Mutations in a minibinder against a ribonuclease P protein component

The target is the ribonuclease P protein component from Cytophagia.

Target sequence: MNYRLPKSERLHADKLIKELFNEGSSFFLYPFKVQFIVKKDQGSGTSEVLFSVSKKKIKKAVGRNFVKRRMREAYRLNKGLIPSTAPAMCIGLIYVSSDLMEFSEIETKIIMALKKLASIVSEN

Starting binder, a 63-residue minibinder: MTREEFFDIALEIAEEYAKKHGYSLSGLEGHILYKEKYDTTHWKVYDENGKLLDRFTVRRPPQ

This is the structural model for those sequences.
Amino acid sequence: MNYRLPKSERLHADKLIKELFNEGSSFFLYPFKVQFIVKKDQGSGTSEVLFSVSKKKIKKAVGRNFVKRRMREAYRLNKGLIPSTAPAMCIGLIYVSSDLMEFSEIETKIIMALKKLASIVSEN
Amino acid sequence: MTREEFFDIALEIAEEYAKKHGYSLSGLEGHILYKEKYDTTHWKVYDENGKLLDRFTVRRPPQ
């Protein structure tokens, strides 16, 4: 299983970010708002992920970075729950709790979110 | 307002609803249904054992 999270799997392109938030779909699984869209050019790309932590909920950058690192690690370890045969997606994982949650709790919720994403794209 | 802005407003309303009813936020789940003129969010509250405690909706007002 590949546990790396290379640059190619990180969402950076402004056009794709705008498309994700303007045309994408959303669901919520506390503490995460999950934004996603199937990439328009499915045959040529890998899935790309954006990690965000609400500045409204966590005011200090140190706290936001601490949560973001836990989110990245949880995603990196569990991204294989989305099968490699699934269409490539742009995914936004947005943490909207004021709590600095334990890694195991963050990982549990990210696993739930990834399983839901896998289910949604398998119905295509 | 954008669909993202609506979902954020609906989430705030859902969080307030949960707090008012004494529900834990850890059991709050929601999703949006996109419709041509009106979007709707559907919310569920689960207890720590996964039992469904409540369901409710928040609708996008007409433009």
């Amino acid at each position: 299983m590949n546990y790396r999270l290379p640059k190619s799997e990180r969402l950076h392109a402004d056009k794709l970010i705008k498309e994700l938030f303007n045309e994408g779909s959303s669901f919520f699984l506390y503490p995460f708002k999950v934004q996603f869209i199937v990439k328009k050019d499915q045959g040529s790309g890998t899935s790309e992920v954006l990690f965000s932590v609400s500045k409204k909920k966590i005011k200090k950058a140190v706290g936001r970075n601490f949560v973001k690192r836990r989110m990245r690690e949880a995603y990196r370890l569990n991204k294989g729950l989305i099968p490699s045969t699934a269409p490539a997606m742009c995914i936004g994982l947005i943490y909207v709790s004021s709590d600095l949650m334990e890694f195991s709790e963050i990982e549990t919720k990210i696993i739930m979110a990834l399983k839901k994403l896998a289910s949604i794209v398998s119905e295509n | 307002m954008t669909r993202e802005e609506f979902f954020d407003i609906a989430l705030e309303i859902a969080e307030e609803y949960a707090k008012k009813h004494g529900y834990s936020l850890s059991g709050l789940e929601g999703h949006i249904l996109y419709k041509e003129k009106y979007d709707t969010t559907h919310w569920k509250v689960y207890d720590e054992n996964g039992k469904l405690l409540d369901r409710f909706t928040v609708r996008r007002p007409p433009q």

Nothing here is measured experimentally; all structures and effects on binding are computational predictions.

(1) L28->Q is predicted to weaken binding greatly relative to the starting design, which is the first baseline. Binder L28, in the first strand, lies against target F28 and forms a backbone hydrogen bond with target Y30. With glutamine, the binder cannot be placed reliably on the target. A polar amide is probably a poor substitute for leucine beside an aromatic ring.

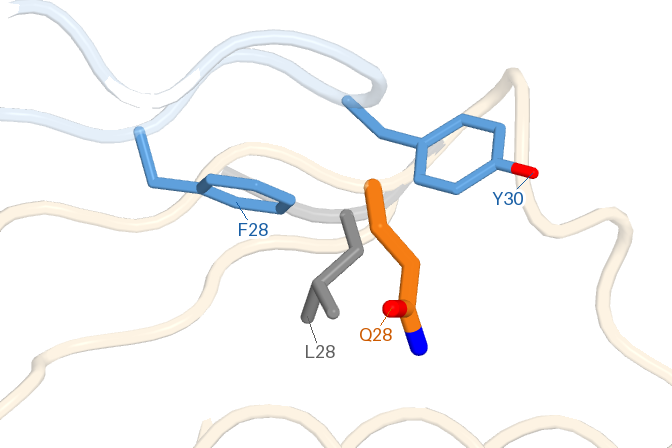
L28->Q is shown with target F28 and Y30, with the old side chain in gray, the new one in orange and target residues in blue. These views use one predicted model apiece and draw its polar contacts as dashes; the discussion ignores those that don't recur across predictions.

(2) With G30->V, modelled engagement of the target falls far below the baseline. Binder G30, in the same strand, hydrogen bonds backbone to backbone with target F28, and the valine design has no dependable binding mode. Glycine lacks a side chain and lets strands approach closely, so a branched residue may obstruct this pairing.

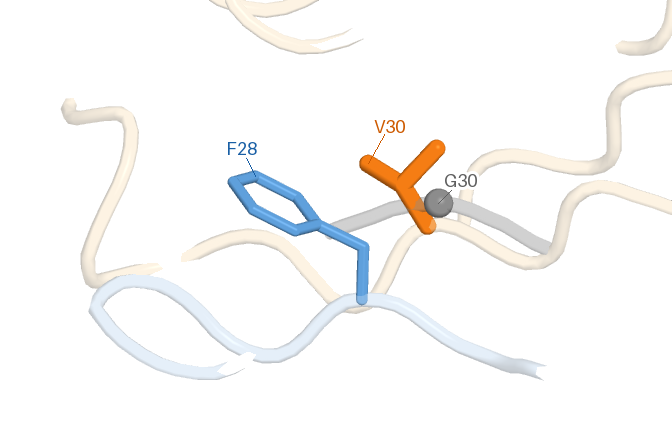
G30->V is shown with target F28.

(3) The F7->P + L11->E variant is expected to bind much worse and is dropped. In the first helix, binder F7 covers target S26, F27, F28 and K33, while binder L11 meets target F28. The variant yields no trustworthy complex. Proline can disrupt a helix and glutamate brings charge to a nonpolar contact, so either mutation could be responsible.

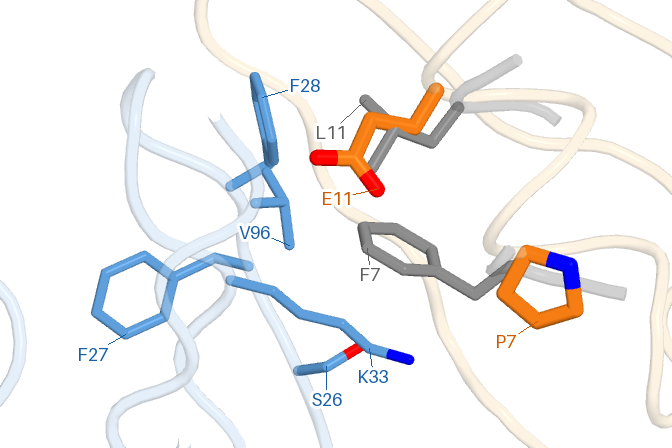
F7->P + L11->E is shown with target S26, F27, F28, K33 and V96.

(4) After S26->N, the predicted affinity is higher, and this design becomes the baseline. Binder S26, in the loop before the first strand, hydrogen bonds to target K109 through its backbone. Asparagine keeps that bond and adds one from its side chain. The amide reaches farther than the serine hydroxyl and can accept a hydrogen bond from lysine, which may explain the gain.

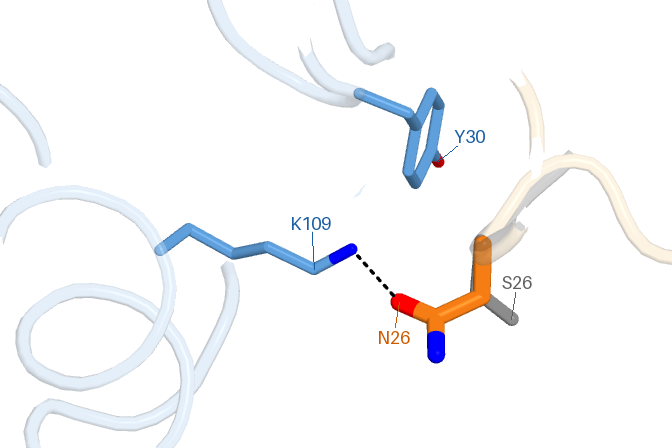
S26->N is shown with target Y30 and K109.

(5) The E4->D variant is predicted to bind about as tightly as the baseline and is not retained. Binder E4, early in the first helix, touches target F21 and forms a salt bridge with target K33. Aspartate preserves both interactions, so the shorter acid apparently reaches well enough.

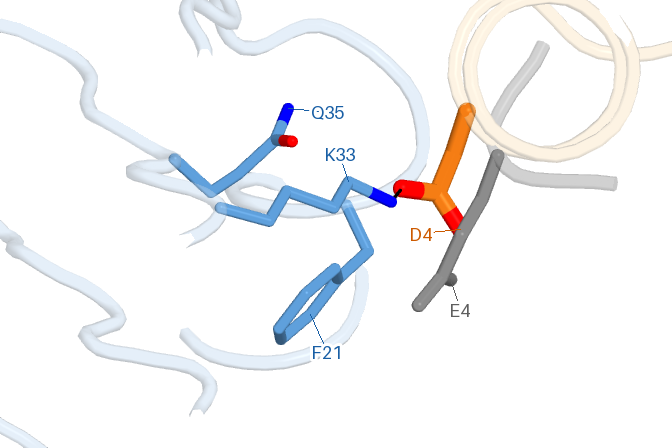
E4->D is shown with target F21, K33 and Q35.

(6) For D8->S + N26->A, the computed change in binding is a large decrease. Binder D8, in the first helix, forms a salt bridge with target K33, whereas serine makes no lasting contact. Alanine at binder position 26 keeps only the backbone bond to target K109. Binder E4 also loses target F21 and K33, and binder E12 loses its salt bridge to target K56. The helix seems to loosen, although the two mutations cannot be judged separately. The baseline stands.

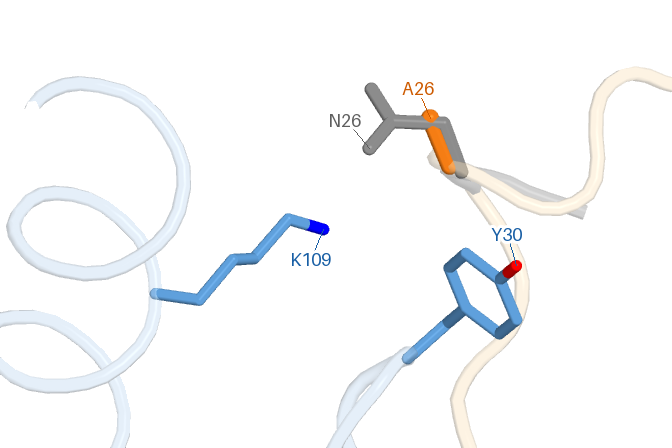
N26->A is shown with target Y30 and K109.

(7) L11->I + L25->I is predicted to strengthen binding, and both mutations enter the baseline. Binder L11 contacts target F28 and V96 in the preceding model, while isoleucine contacts target F28 and K33. In the loop, binder position 25 rests against target Y30 with either residue. Isoleucine is similarly hydrophobic but branches nearer the backbone, which may improve the fit at either site.

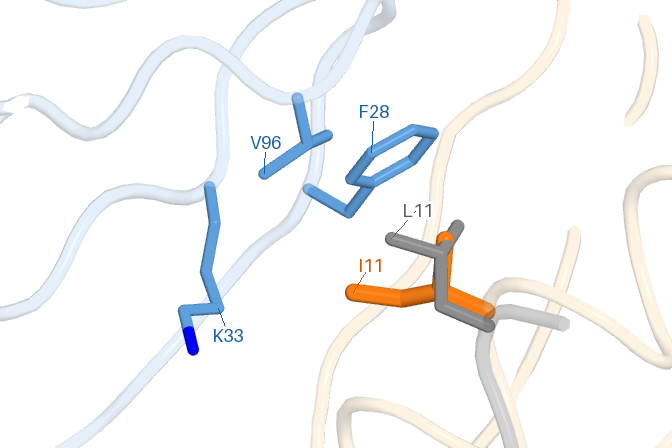
L11->I is shown with target F28, K33 and V96.

(8) With I11->F + I25->V, predicted target engagement is greatly reduced, so the baseline holds. Phenylalanine at binder position 11 keeps target F28, gives up K33 and reaches Y30 and V96, while the valine still meets target Y30. Elsewhere, binder F7 loses target S26 and F27, and binder L28 loses target F28. The bulky ring may push its neighbors away, but a contribution from the smaller valine cannot be excluded.

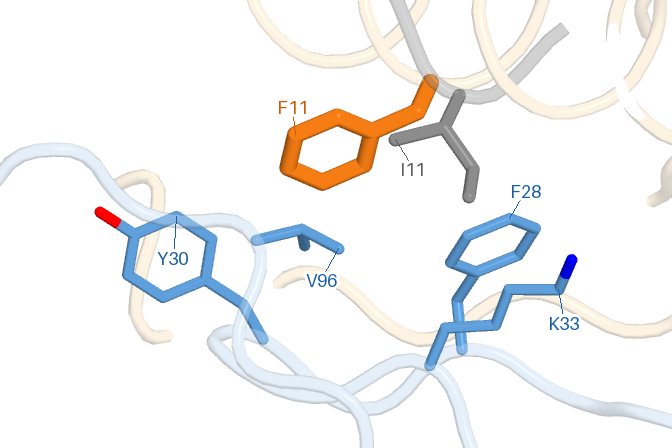
I11->F is shown with target F28, Y30, K33 and V96.

(9) The E4->K + L28->F variant is expected to bind far worse and is set aside. Lysine at binder position 4 loses target F21 and replaces the salt bridge to target K33 with a close approach of like charges. Phenylalanine at binder position 28 only grazes target F28, L29 and Y30, without the backbone bond that leucine makes to target Y30. Repulsion and disturbed strand pairing are both plausible causes.

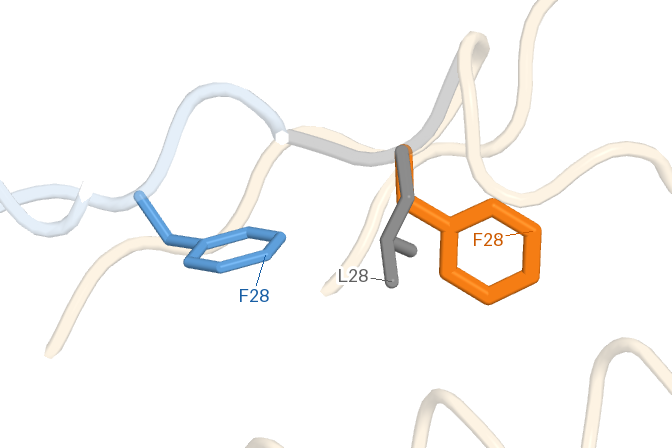
Binder L28->F is shown with target F28.

(10) After D8->Q + I11->L, the modelled affinity is much lower, and neither mutation is kept. Neutral glutamine cannot reproduce the salt bridge from binder D8 to target K33 and finds no stable partner. Leucine retains target F28 but also loses K33. Binder E4 separates from target F21, and binder F7 from target S26 and F27, suggesting that the helix sits less well when both positions change.

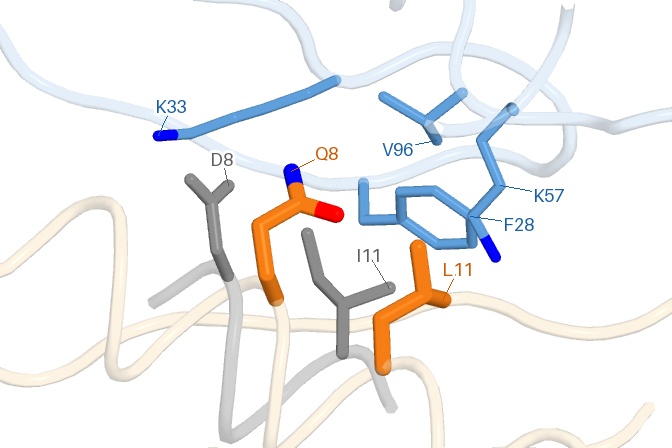
D8->Q + I11->L is shown with target F28, K33, K57 and V96.

(11) The I25->P variant is predicted to bind about as well as the baseline, which keeps I25. Proline lies against target Y30 just as isoleucine does. Its nonpolar ring can pair with an aromatic side chain, and this binder loop apparently accommodates the constrained backbone.

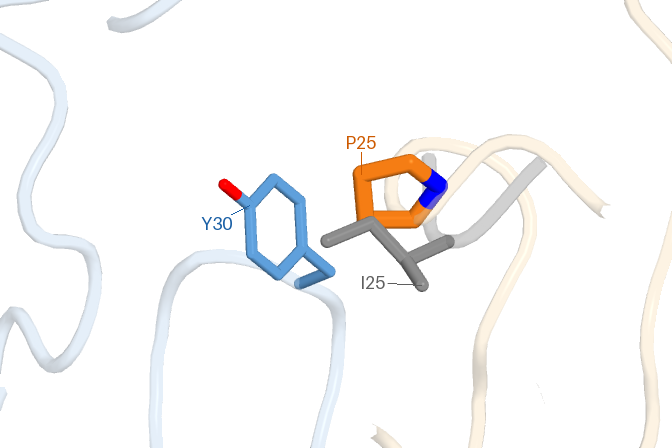
I25->P is shown with target Y30.

(12) For I11->L alone, the computed change is a large loss of binding, and I11 stays. Leucine still touches target F28 but no longer K33. This reversal isolates binder position 11 and suggests that it contributes to the gain in design 7. The branching of isoleucine may fit better between the target's aromatic ring and the nonpolar stem of its lysine.

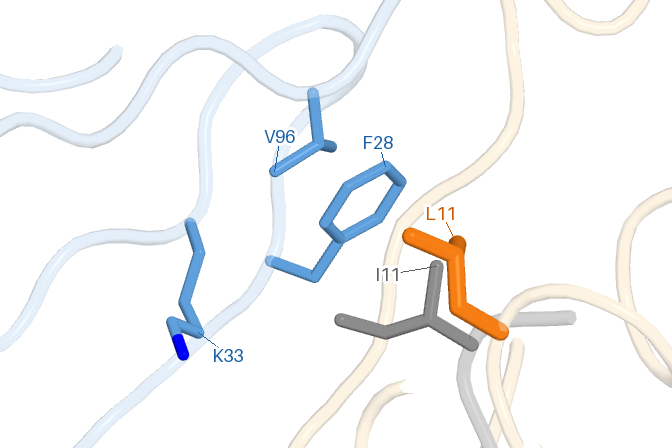
I11->L is shown with target F28, K33 and V96.

(13) E4->R is predicted to leave binding essentially unchanged and is not carried forward. Arginine keeps the contact with target F21 but gives up the salt bridge to target K33. That bridge therefore seems dispensable. The tolerance of a positive charge also points toward L28->F as the larger problem in design 9, although lysine itself is not tested alone.

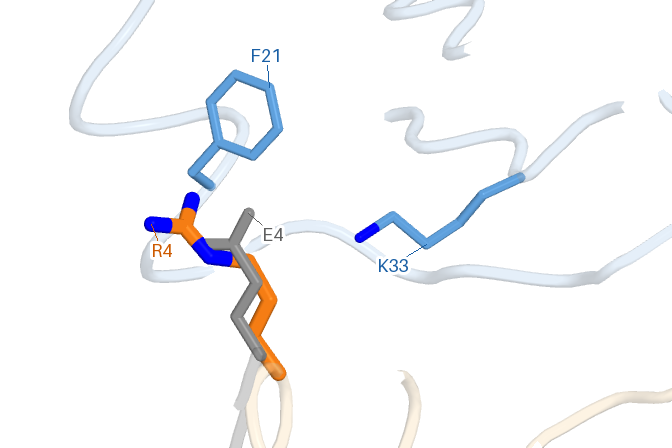
E4->R is shown with target F21 and K33.

(14) With N26->H, modelled target engagement is comparable to the baseline, so N26 remains. In the current baseline, binder N26 touches target Y30 and bonds to target K109 through its backbone only, and histidine does the same. The side-chain hydrogen bond of design 4 is thus not a constant feature and may not fully explain that gain.

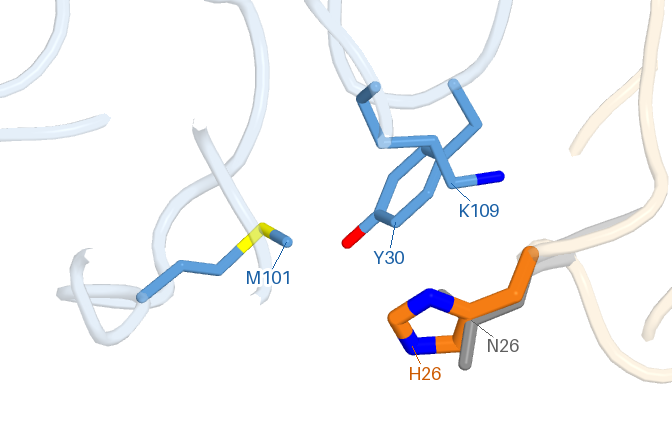
N26->H is shown with target Y30, M101 and K109.

(15) The I11->K + Y34->L variant is expected to bind much worse and is discarded. Lysine at binder position 11 contacts target F28 and V96 instead of F28 and K33, and brings positive charge near target K57. In the first strand, binder Y34 hydrogen bonds to the backbone of target G24, whereas leucine simply touches target S25. A new salt bridge from binder E29 to target K116 evidently does not compensate, and either mutation may contribute to the loss.

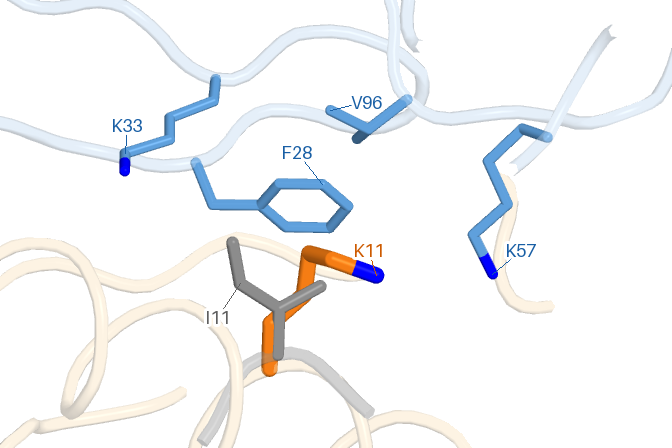
I11->K is shown with target F28, K33, K57 and V96.

(16) After H31->E + I32->V, the predicted affinity is higher, and the pair joins the baseline. Binder H31, in the first strand, only brushes target S26 and F27, whereas glutamate forms a salt bridge with target K116. Valine preserves the contact of binder I32 with target S26, while binder E4 loses target F21. The new charge pair is a plausible source of the gain, but neither mutation is tested alone.

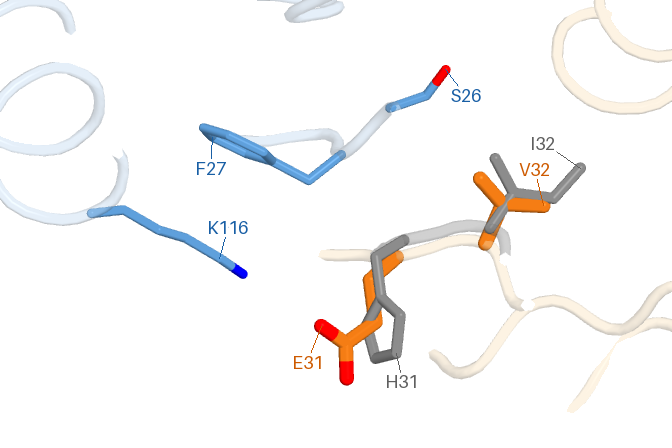
H31->E + I32->V is shown with target S26, F27 and K116.

(17) The D8->E + I11->L variant is predicted to bind far less tightly than the baseline and is not adopted. Glutamate keeps the charge of binder D8 but fails to hold target K33, and leucine trades target K33 for V96 while keeping F28. Binder E4 also loses its bridge to target K33, and binder F7 loses target F27. The longer acid may be poorly positioned, though the leucine is already unfavorable by itself in design 12.

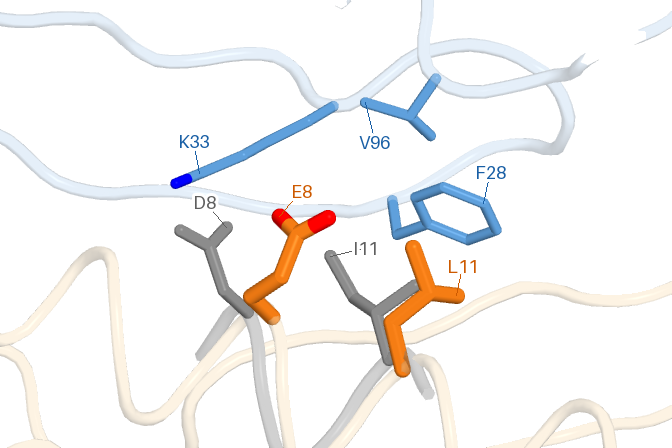
D8->E + I11->L is shown with target F28, K33 and V96.

(18) For I11->L, now in the background containing E31 and V32, the computed change in binding is a decrease, and the baseline is retained. Leucine again keeps target F28 and loses K33, and binder E15 loses its salt bridge to target K57. The penalty is milder than in design 17, which suggests that D8->E adds a cost of its own there.

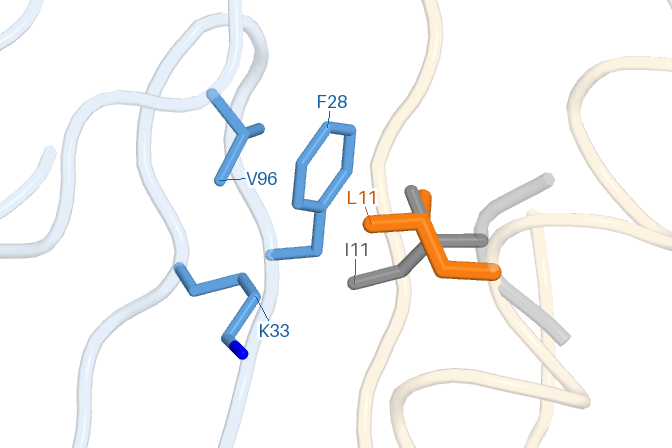
I11->L is shown with target F28, K33 and V96.

The best design overall is design 16, which carries L11->I + L25->I + S26->N + H31->E + I32->V. It is predicted to bind far better than the starting design, and its interface is modelled with confidence.

Final sequence: MTREEFFDIAIEIAEEYAKKHGYSINGLEGEVLYKEKYDTTHWKVYDENGKLLDRFTVRRPPQ

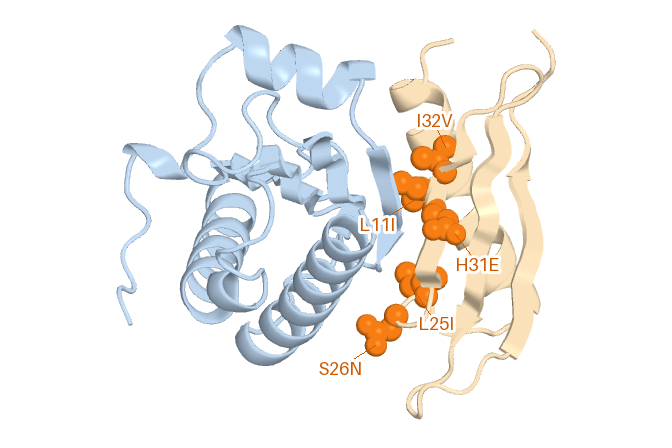
The whole final complex is shown with the target in pale blue, the binder in pale orange and the side chains that differ from the start as orange spheres.

The predictions favor a binder that pairs a strand with the backbone of target F28 and Y30 and surrounds target F28 with nonpolar side chains. Binder L28 and G30 provide the pairing, while binder F7, I11, L28 and W43 cover the aromatic residue. Isoleucine is preferred at binder position 11, even over leucine. In the binder loop, isoleucine or proline at position 25 suits target Y30, and asparagine or histidine serves at position 26, whose backbone bonds to target K109.

Around this core, the models favor acids facing the target's lysines: binder D8 with target K33, E12 with K56, E15 with K57 and E31 with K116. Every design that replaces D8 fares much worse, although always with a second mutation, whereas binder position 4 tolerates aspartate or arginine. The predictions argue most directly against glutamine at binder position 28, valine at 30 and leucine at 11. On the weaker evidence of paired mutations, they also disfavor proline at 7, a charged or aromatic residue at 11 and phenylalanine at 28.